User: The target is a DUF6140 family protein from Alistipes, possibly just one domain of it: MATWIIKTLFDILLPDGTKISKGTGVNIVGNHINPMFTNAGREAVKEAFKRQYGVDIPSHKINSGNMK

The starting binder is a nanobody: QVQLVESGGGLVQAGGSLRLSCAASGFTLSEYLNHWYRQAPGKEREWVAAIMRSNGRTHYADSVKGRFTISRDNAKNTVYLQMNSLKPEDTAVYYCNVEKYVGSTLIDPYWGQGTQVTVSS

Where do they meet?

Reply: With each chain numbered sequentially, not by an antibody scheme, the site spans the target's strands and loops from Leu9 to Lys19 and a second region around Pro58 and the helical His60 and Lys61. The nanobody's framework and CDR2 mainly cover the first stretch, while CDR3 reaches the second. Every structure and binding effect described here is a computational prediction, not a measurement. Each design is compared with the best so far, called the template.

User: What happens with isoleucine in place of the binder's Leu33 and asparagine in place of Ser54?

Reply: Leu33, in CDR1, only grazes the target's Pro15, and Ser54, in CDR2, has no lasting contact. Predicted affinity rises, and this design becomes the template with both changes. Ile33 packs against Pro15, while Asn54 stays clear of the target. A closer nonpolar fit to the proline ring is the likely reason, though neither change is tested alone.

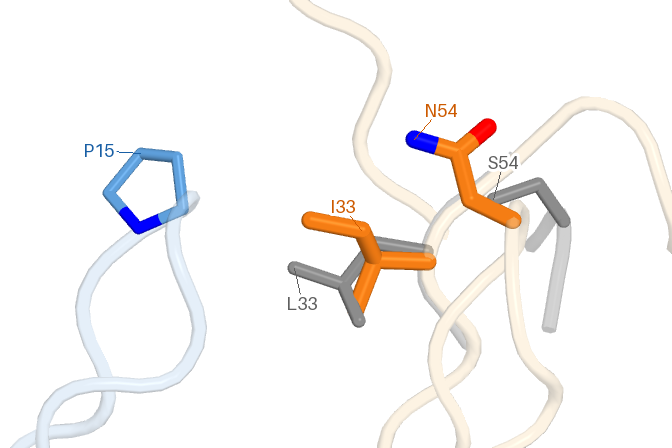
Isoleucine at 33 and asparagine at 54 with target Pro15, showing old side chains in gray, new ones in orange and target residues in blue. Each close-up shows one of several predicted models, with close polar atoms joined by dashes; the text follows the consensus of the predictions, so the two can differ.

User: And arginine in place of Ile33?

Reply: Ile33 rests against the target's Pro15. Predicted binding is sharply reduced, and no reliable pose emerges. A long, charged side chain probably suits this small nonpolar contact poorly.

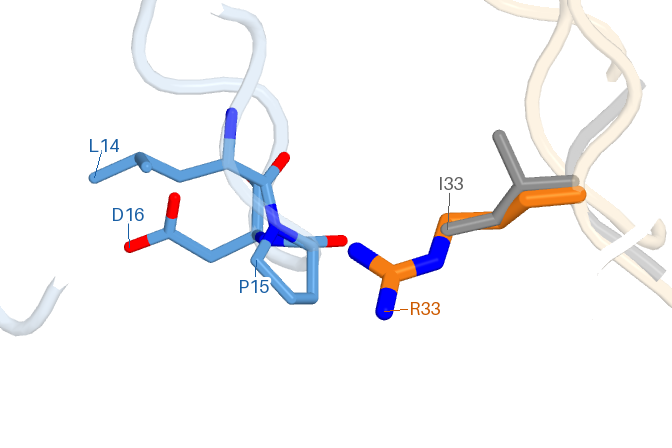
Arginine at 33, overlaid on the template's pose, with target Leu14, Pro15 and Asp16.

User: What about methionine in place of Ile33?

Reply: This replaces the same Pro15 contact, and the design underperforms in silico. Met33 still packs against Pro15, so the contacts alone don't explain the drop. Perhaps a flexible chain fits less snugly than branched isoleucine.

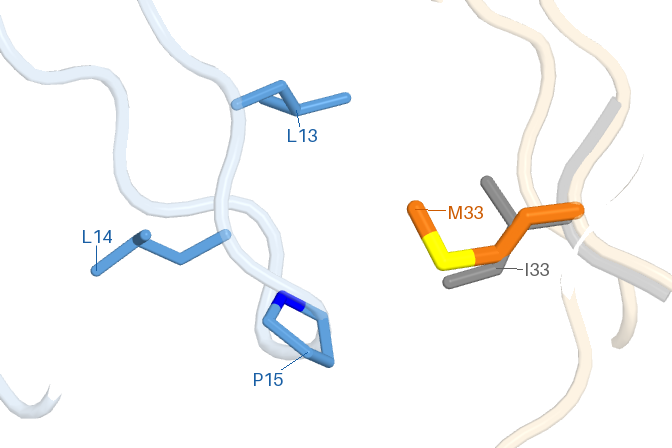
Methionine at 33 with target Leu13, Leu14 and Pro15.

User: How about glutamine in place of His59, with serine in place of Leu106?

Reply: His59, in CDR2, lies against the target's Leu13 and Gly17, and Leu106, in CDR3, against its His60. The pair is strongly disfavored by the calculation, which finds no dependable binding mode. Losing a flat ring and a nonpolar side chain may weaken both regions of the site, but the effects can't be separated.

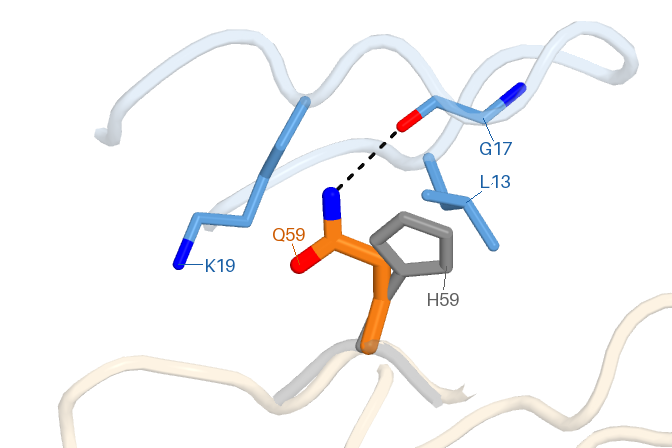
Glutamine at 59 with target Leu13, Gly17 and Lys19.

User: Glycine in place of Ile33, together with arginine in place of Ala50?

Reply: Ile33 covers the target's Pro15, and Ala50, in CDR2, just brushes Leu13. This design is predicted to bind far more weakly, and its placement is uncertain. Glycine offers no side chain for packing, and arginine may crowd a charge against the leucine. Either could be responsible.

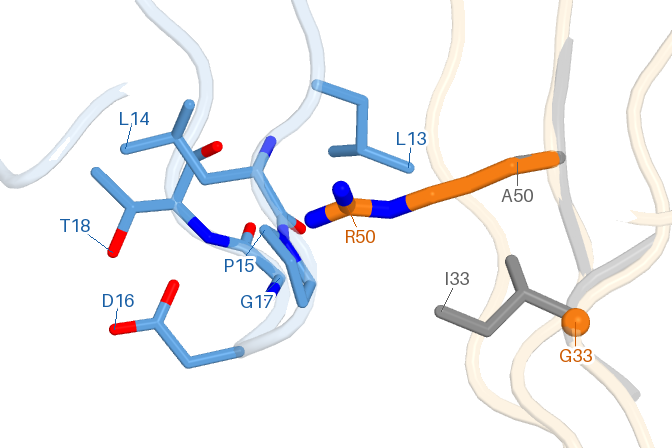
Glycine at 33 and arginine at 50, overlaid on the template's pose, with target Leu13 through Thr18.

User: What does methionine in place of Pro109 do?

Reply: Pro109, in CDR3, has no consistent contact with the target. Predicted binding is improved, so Met109 joins Ile33 and Asn54 in the template. The methionine packs against the target's His60, and the binder's Ser104 gains a hydrogen bond to the target's Asp56. The longer side chain probably helps enclose the histidine ring, and removing proline's backbone constraint may let the loop settle differently.

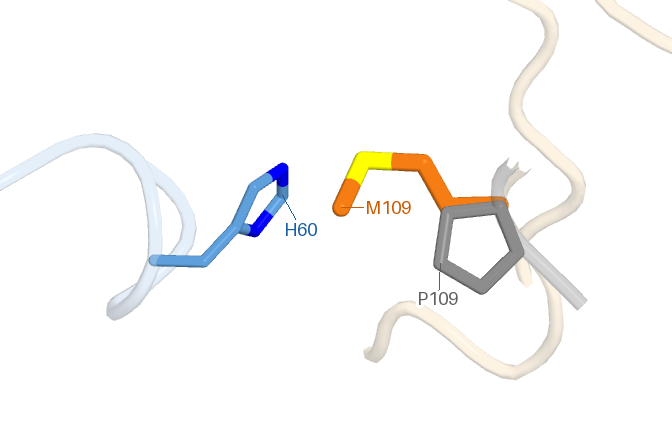
Methionine at 109 with target His60.

User: And aspartate in place of Gly103?

Reply: Gly103, in CDR3, only skims the target's Pro15. Predicted binding is essentially unchanged, and the template keeps glycine. Asp103 makes no steady contact, and the Ser104 bond to Asp56 disappears. That suggests this hydrogen bond contributes little by itself.

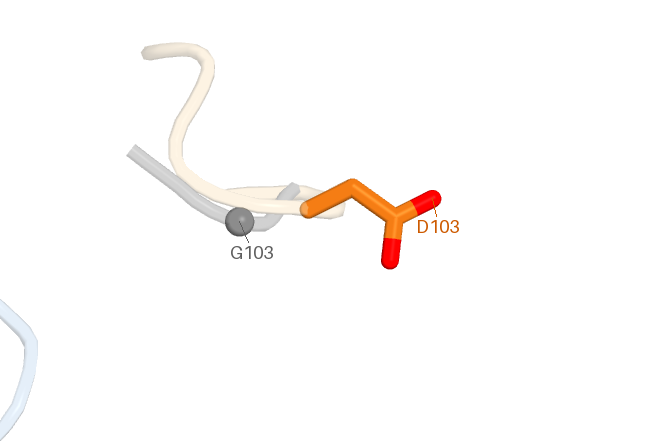
Aspartate at 103, with no target residue close enough to be drawn.

User: What about arginine in place of Leu106?

Reply: Leu106 packs against the target's His60. Predicted affinity falls. Arg106 keeps that packing and adds a hydrogen bond to His60, while Ser104 loses its bond to Asp56. The new bond may not repay the cost of confining a flexible, charged side chain near the target's Lys61.

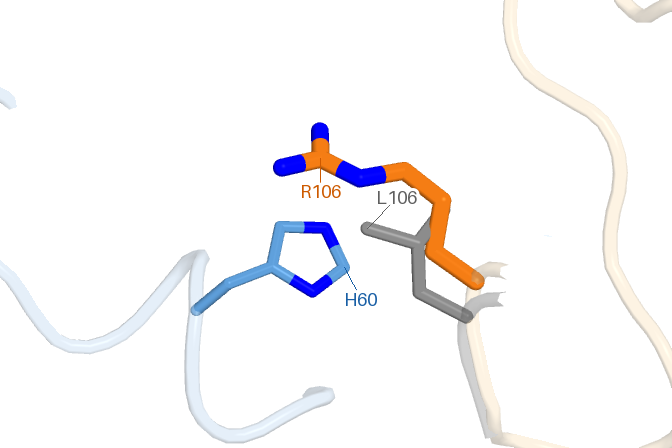
Arginine at 106 with target His60.

User: Valine in place of Ala50, plus threonine in place of Met52?

Reply: Ala50 lightly touches the target's Leu13, and Met52, also in CDR2, skims the stretch from Leu13 to Gly17. The design underperforms badly in silico and has no trustworthy pose. Valine may crowd the surface, or threonine may be too short and polar to cover what methionine does.

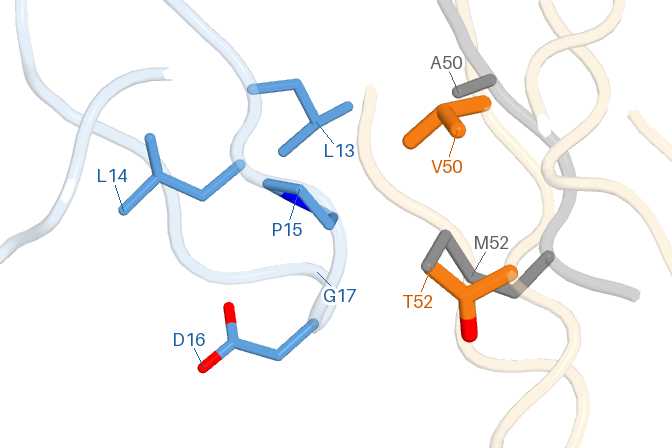
Valine at 50 and threonine at 52 with target Leu13 through Gly17.

User: What happens with valine in place of Glu99?

Reply: Glu99, in CDR3, hydrogen-bonds to the target's His60 and forms a salt bridge with Lys61. Predicted affinity falls steeply, and the complex can't be modelled with confidence. Valine can make neither interaction, which suggests the carboxylate anchors the loop to this helix.

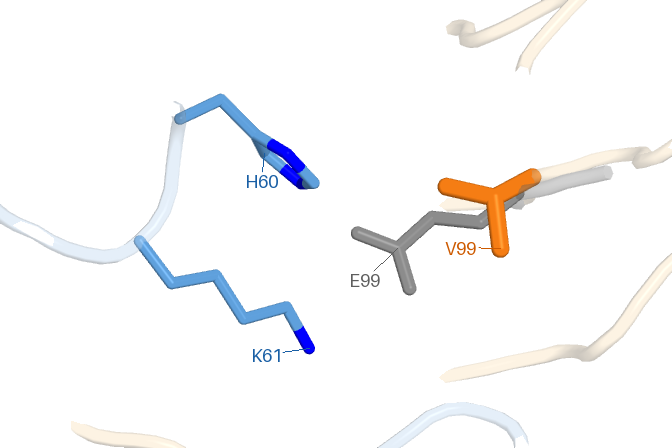
Valine at 99, overlaid on the template's pose, with target His60 and Lys61.

User: And proline in place of Glu99?

Reply: The same links to His60 and Lys61 are at stake. The calculation strongly disfavors this change too, giving no reliable pose. Proline may distort the backbone, but the missing carboxylate is the simplest explanation for both substitutions.

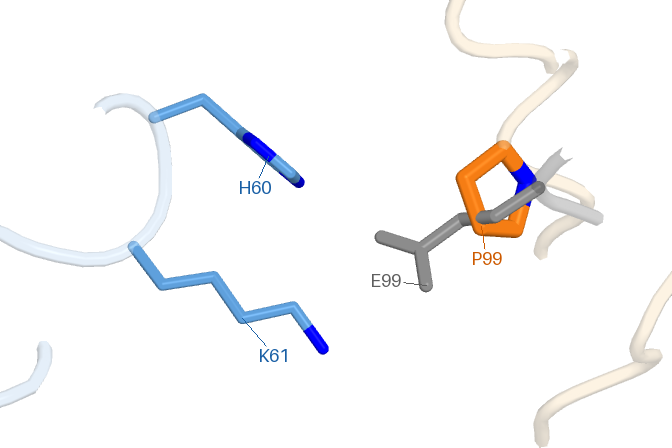
Proline at 99, overlaid on the template's pose, with target His60 and Lys61.

User: What if valine in place of Glu99 comes with phenylalanine in place of Leu106?

Reply: Both original residues meet the target's His60, and Glu99 also pairs with Lys61. Predicted binding is greatly reduced, with no convincing arrangement of the chains. Valine alone has a similar effect, so phenylalanine offers no rescue, and its own merit remains unknown.

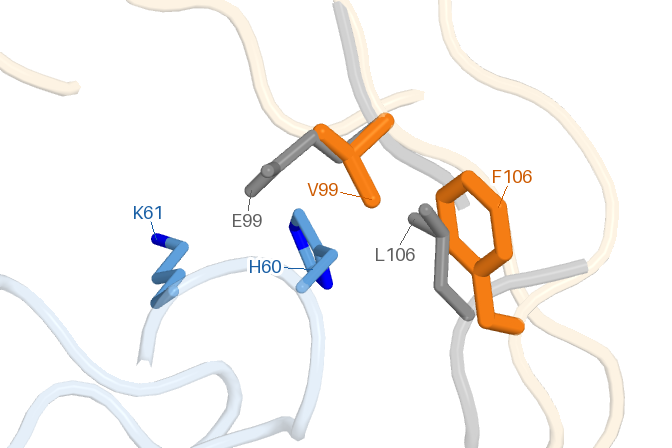
Valine at 99 and phenylalanine at 106, overlaid on the template's pose, with target His60 and Lys61.

User: How about tryptophan in place of Tyr101, with proline in place of Gly103?

Reply: Tyr101, in CDR3, packs against the target's Pro15, Pro58 and His60, while Gly103 grazes Pro15. The design is predicted to bind much more weakly. Trp101 touches the same residues as tyrosine, Pro103 has no steady contact, and the Ser104 bond to Asp56 is lost. These contacts don't account for so large a drop, though a bulkier ring or a stiffer backbone could strain the loop.

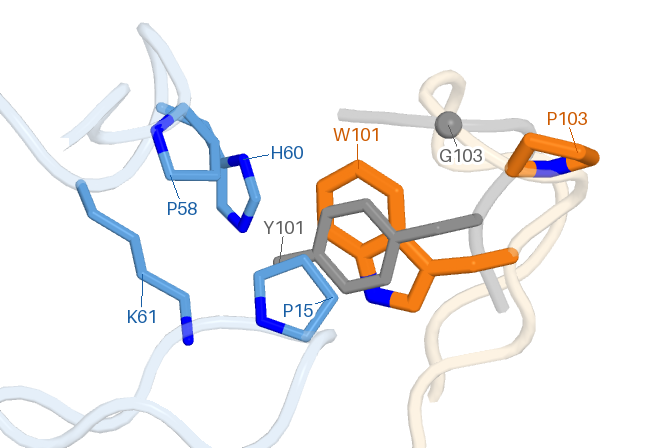
Tryptophan at 101 and proline at 103 with target Pro15, Pro58, His60 and Lys61.

User: Valine in place of Met52, and serine in place of Tyr101?

Reply: Met52 runs lightly along the target's Leu13 to Gly17, and Tyr101 spans Pro15, Pro58 and His60. Predicted affinity falls a long way, and the pose is unresolved. Both replacements are smaller, so they probably leave gaps at the interface.

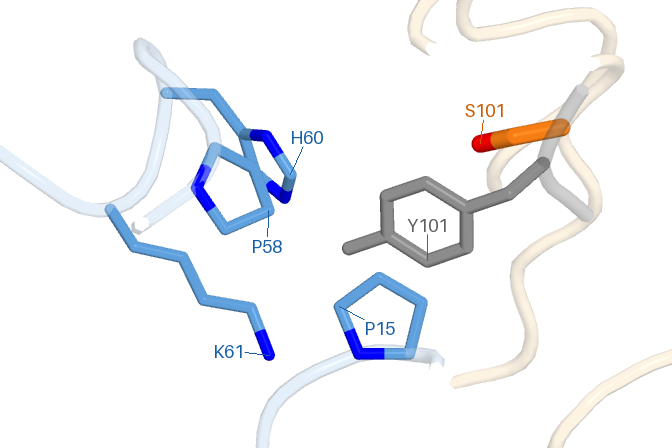
Serine at 101, overlaid on the template's pose, with target Pro15, Pro58, His60 and Lys61.

User: What about valine in place of Ile33, with glutamate in place of Tyr101?

Reply: Both original residues press on the target's Pro15, and Tyr101 extends to Pro58 and His60. In silico, this design underperforms by a wide margin. Val33 has no steady contact, and Glu101 touches only Pro15. Valine seems too short and glutamate a poor substitute for an aromatic ring, though their shares of the loss are unknown.

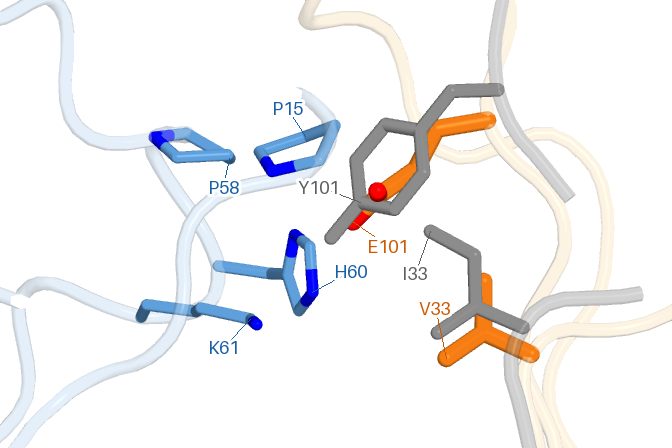
Valine at 33 and glutamate at 101 with target Pro15, Pro58, His60 and Lys61.

User: And serine in place of Tyr101 by itself?

Reply: Tyrosine links the target's Pro15 with Pro58 and His60. Predicted binding is reduced. Ser101 retains only Pro15, so it apparently can't bridge the two regions. The loss is milder than when valine also replaces Met52, which suggests that methionine's light contacts matter too.

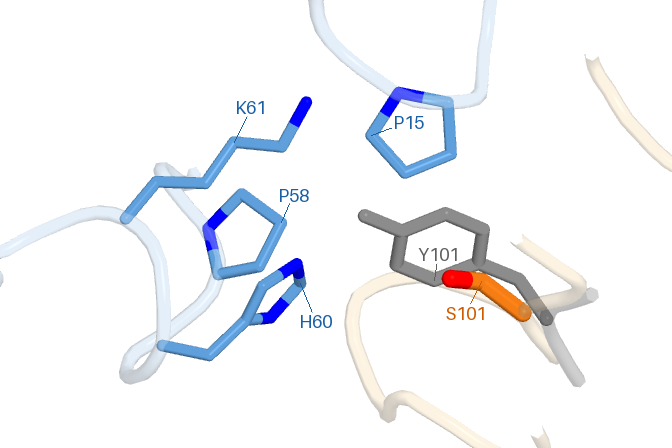
Serine at 101 with target Pro15, Pro58, His60 and Lys61.

User: Leucine in place of Ile33, with glutamate in place of Met109?

Reply: Ile33 packs against the target's Pro15, and Met109 against His60. The combination is disfavored by the calculation. Leu33 merely brushes Leu13 and Pro15, and Glu109 makes no lasting contact. Looser packing at either position could explain the decline.

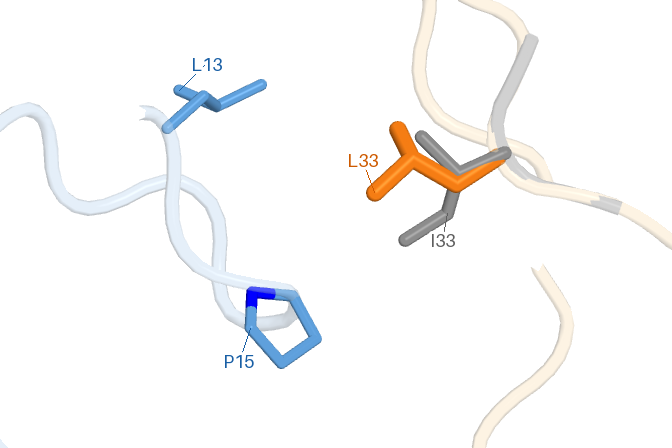
Leucine at 33 with target Leu13 and Pro15.

User: What about glycine in place of Tyr101, with valine in place of Leu106?

Reply: Both original residues flank the target's His60, with Tyr101 also covering Pro15 and Pro58. The design is predicted to bind far more weakly, and no pose is credible. Removing the ring and shortening the leucine probably strips away much of the packing around the histidine.

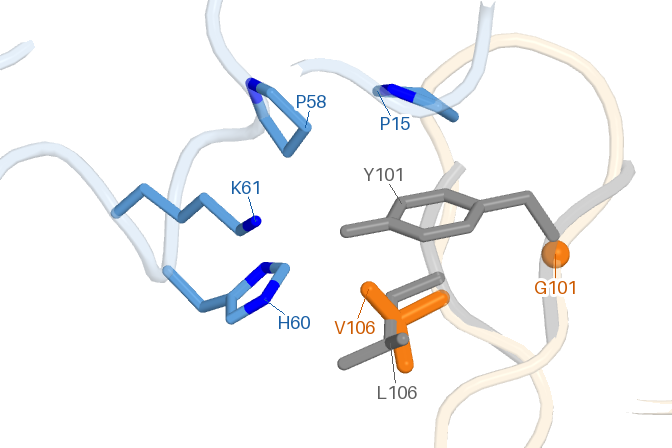
Glycine at 101 and valine at 106, overlaid on the template's pose, with target Pro15, Pro58, His60 and Lys61.

User: Which design comes out best overall?

Reply: The template carrying Ile33, Asn54 and Met109, which has a confidently modelled interface and far outperforms the starting nanobody in silico: QVQLVESGGGLVQAGGSLRLSCAASGFTLSEYINHWYRQAPGKEREWVAAIMRNNGRTHYADSVKGRFTISRDNAKNTVYLQMNSLKPEDTAVYYCNVEKYVGSTLIDMYWGQGTQVTVSS

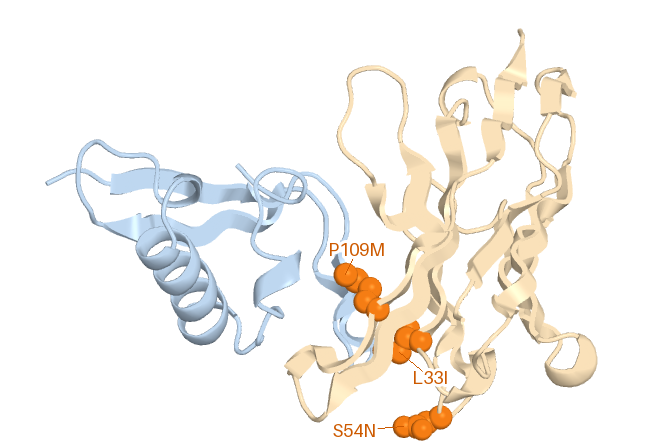
The final complex, with the target pale blue, the binder pale orange and the side chains that differ from the start as orange spheres.

User: So what does this target want from a binder?

Reply: The predictions favor a carboxylate at binder position 99 to engage the target's His60 and Lys61, with nonpolar packing around His60 from Leu106 and Met109. They favor tyrosine at 101 to span Pro15, Pro58 and His60, and isoleucine at 33 against Pro15. In CDR2, they support keeping the long Met52 and, less certainly, the small Ala50 and the ring of His59, which change only alongside other residues.

The binder's framework also carries the modelled interface, although no design tests it. Glu44 and Glu46 lie against the target's Phe10, Trp47 covers Asp11, Leu13 and Lys19, and Asp62 forms a salt bridge with Lys19.

The calculations disfavor removing the acid at 99, shrinking the side chain at 101, and placing arginine at 33 or 106. They also caution against judging a change by its contacts alone, since an added hydrogen bond or similar packing can still come with lower predicted affinity.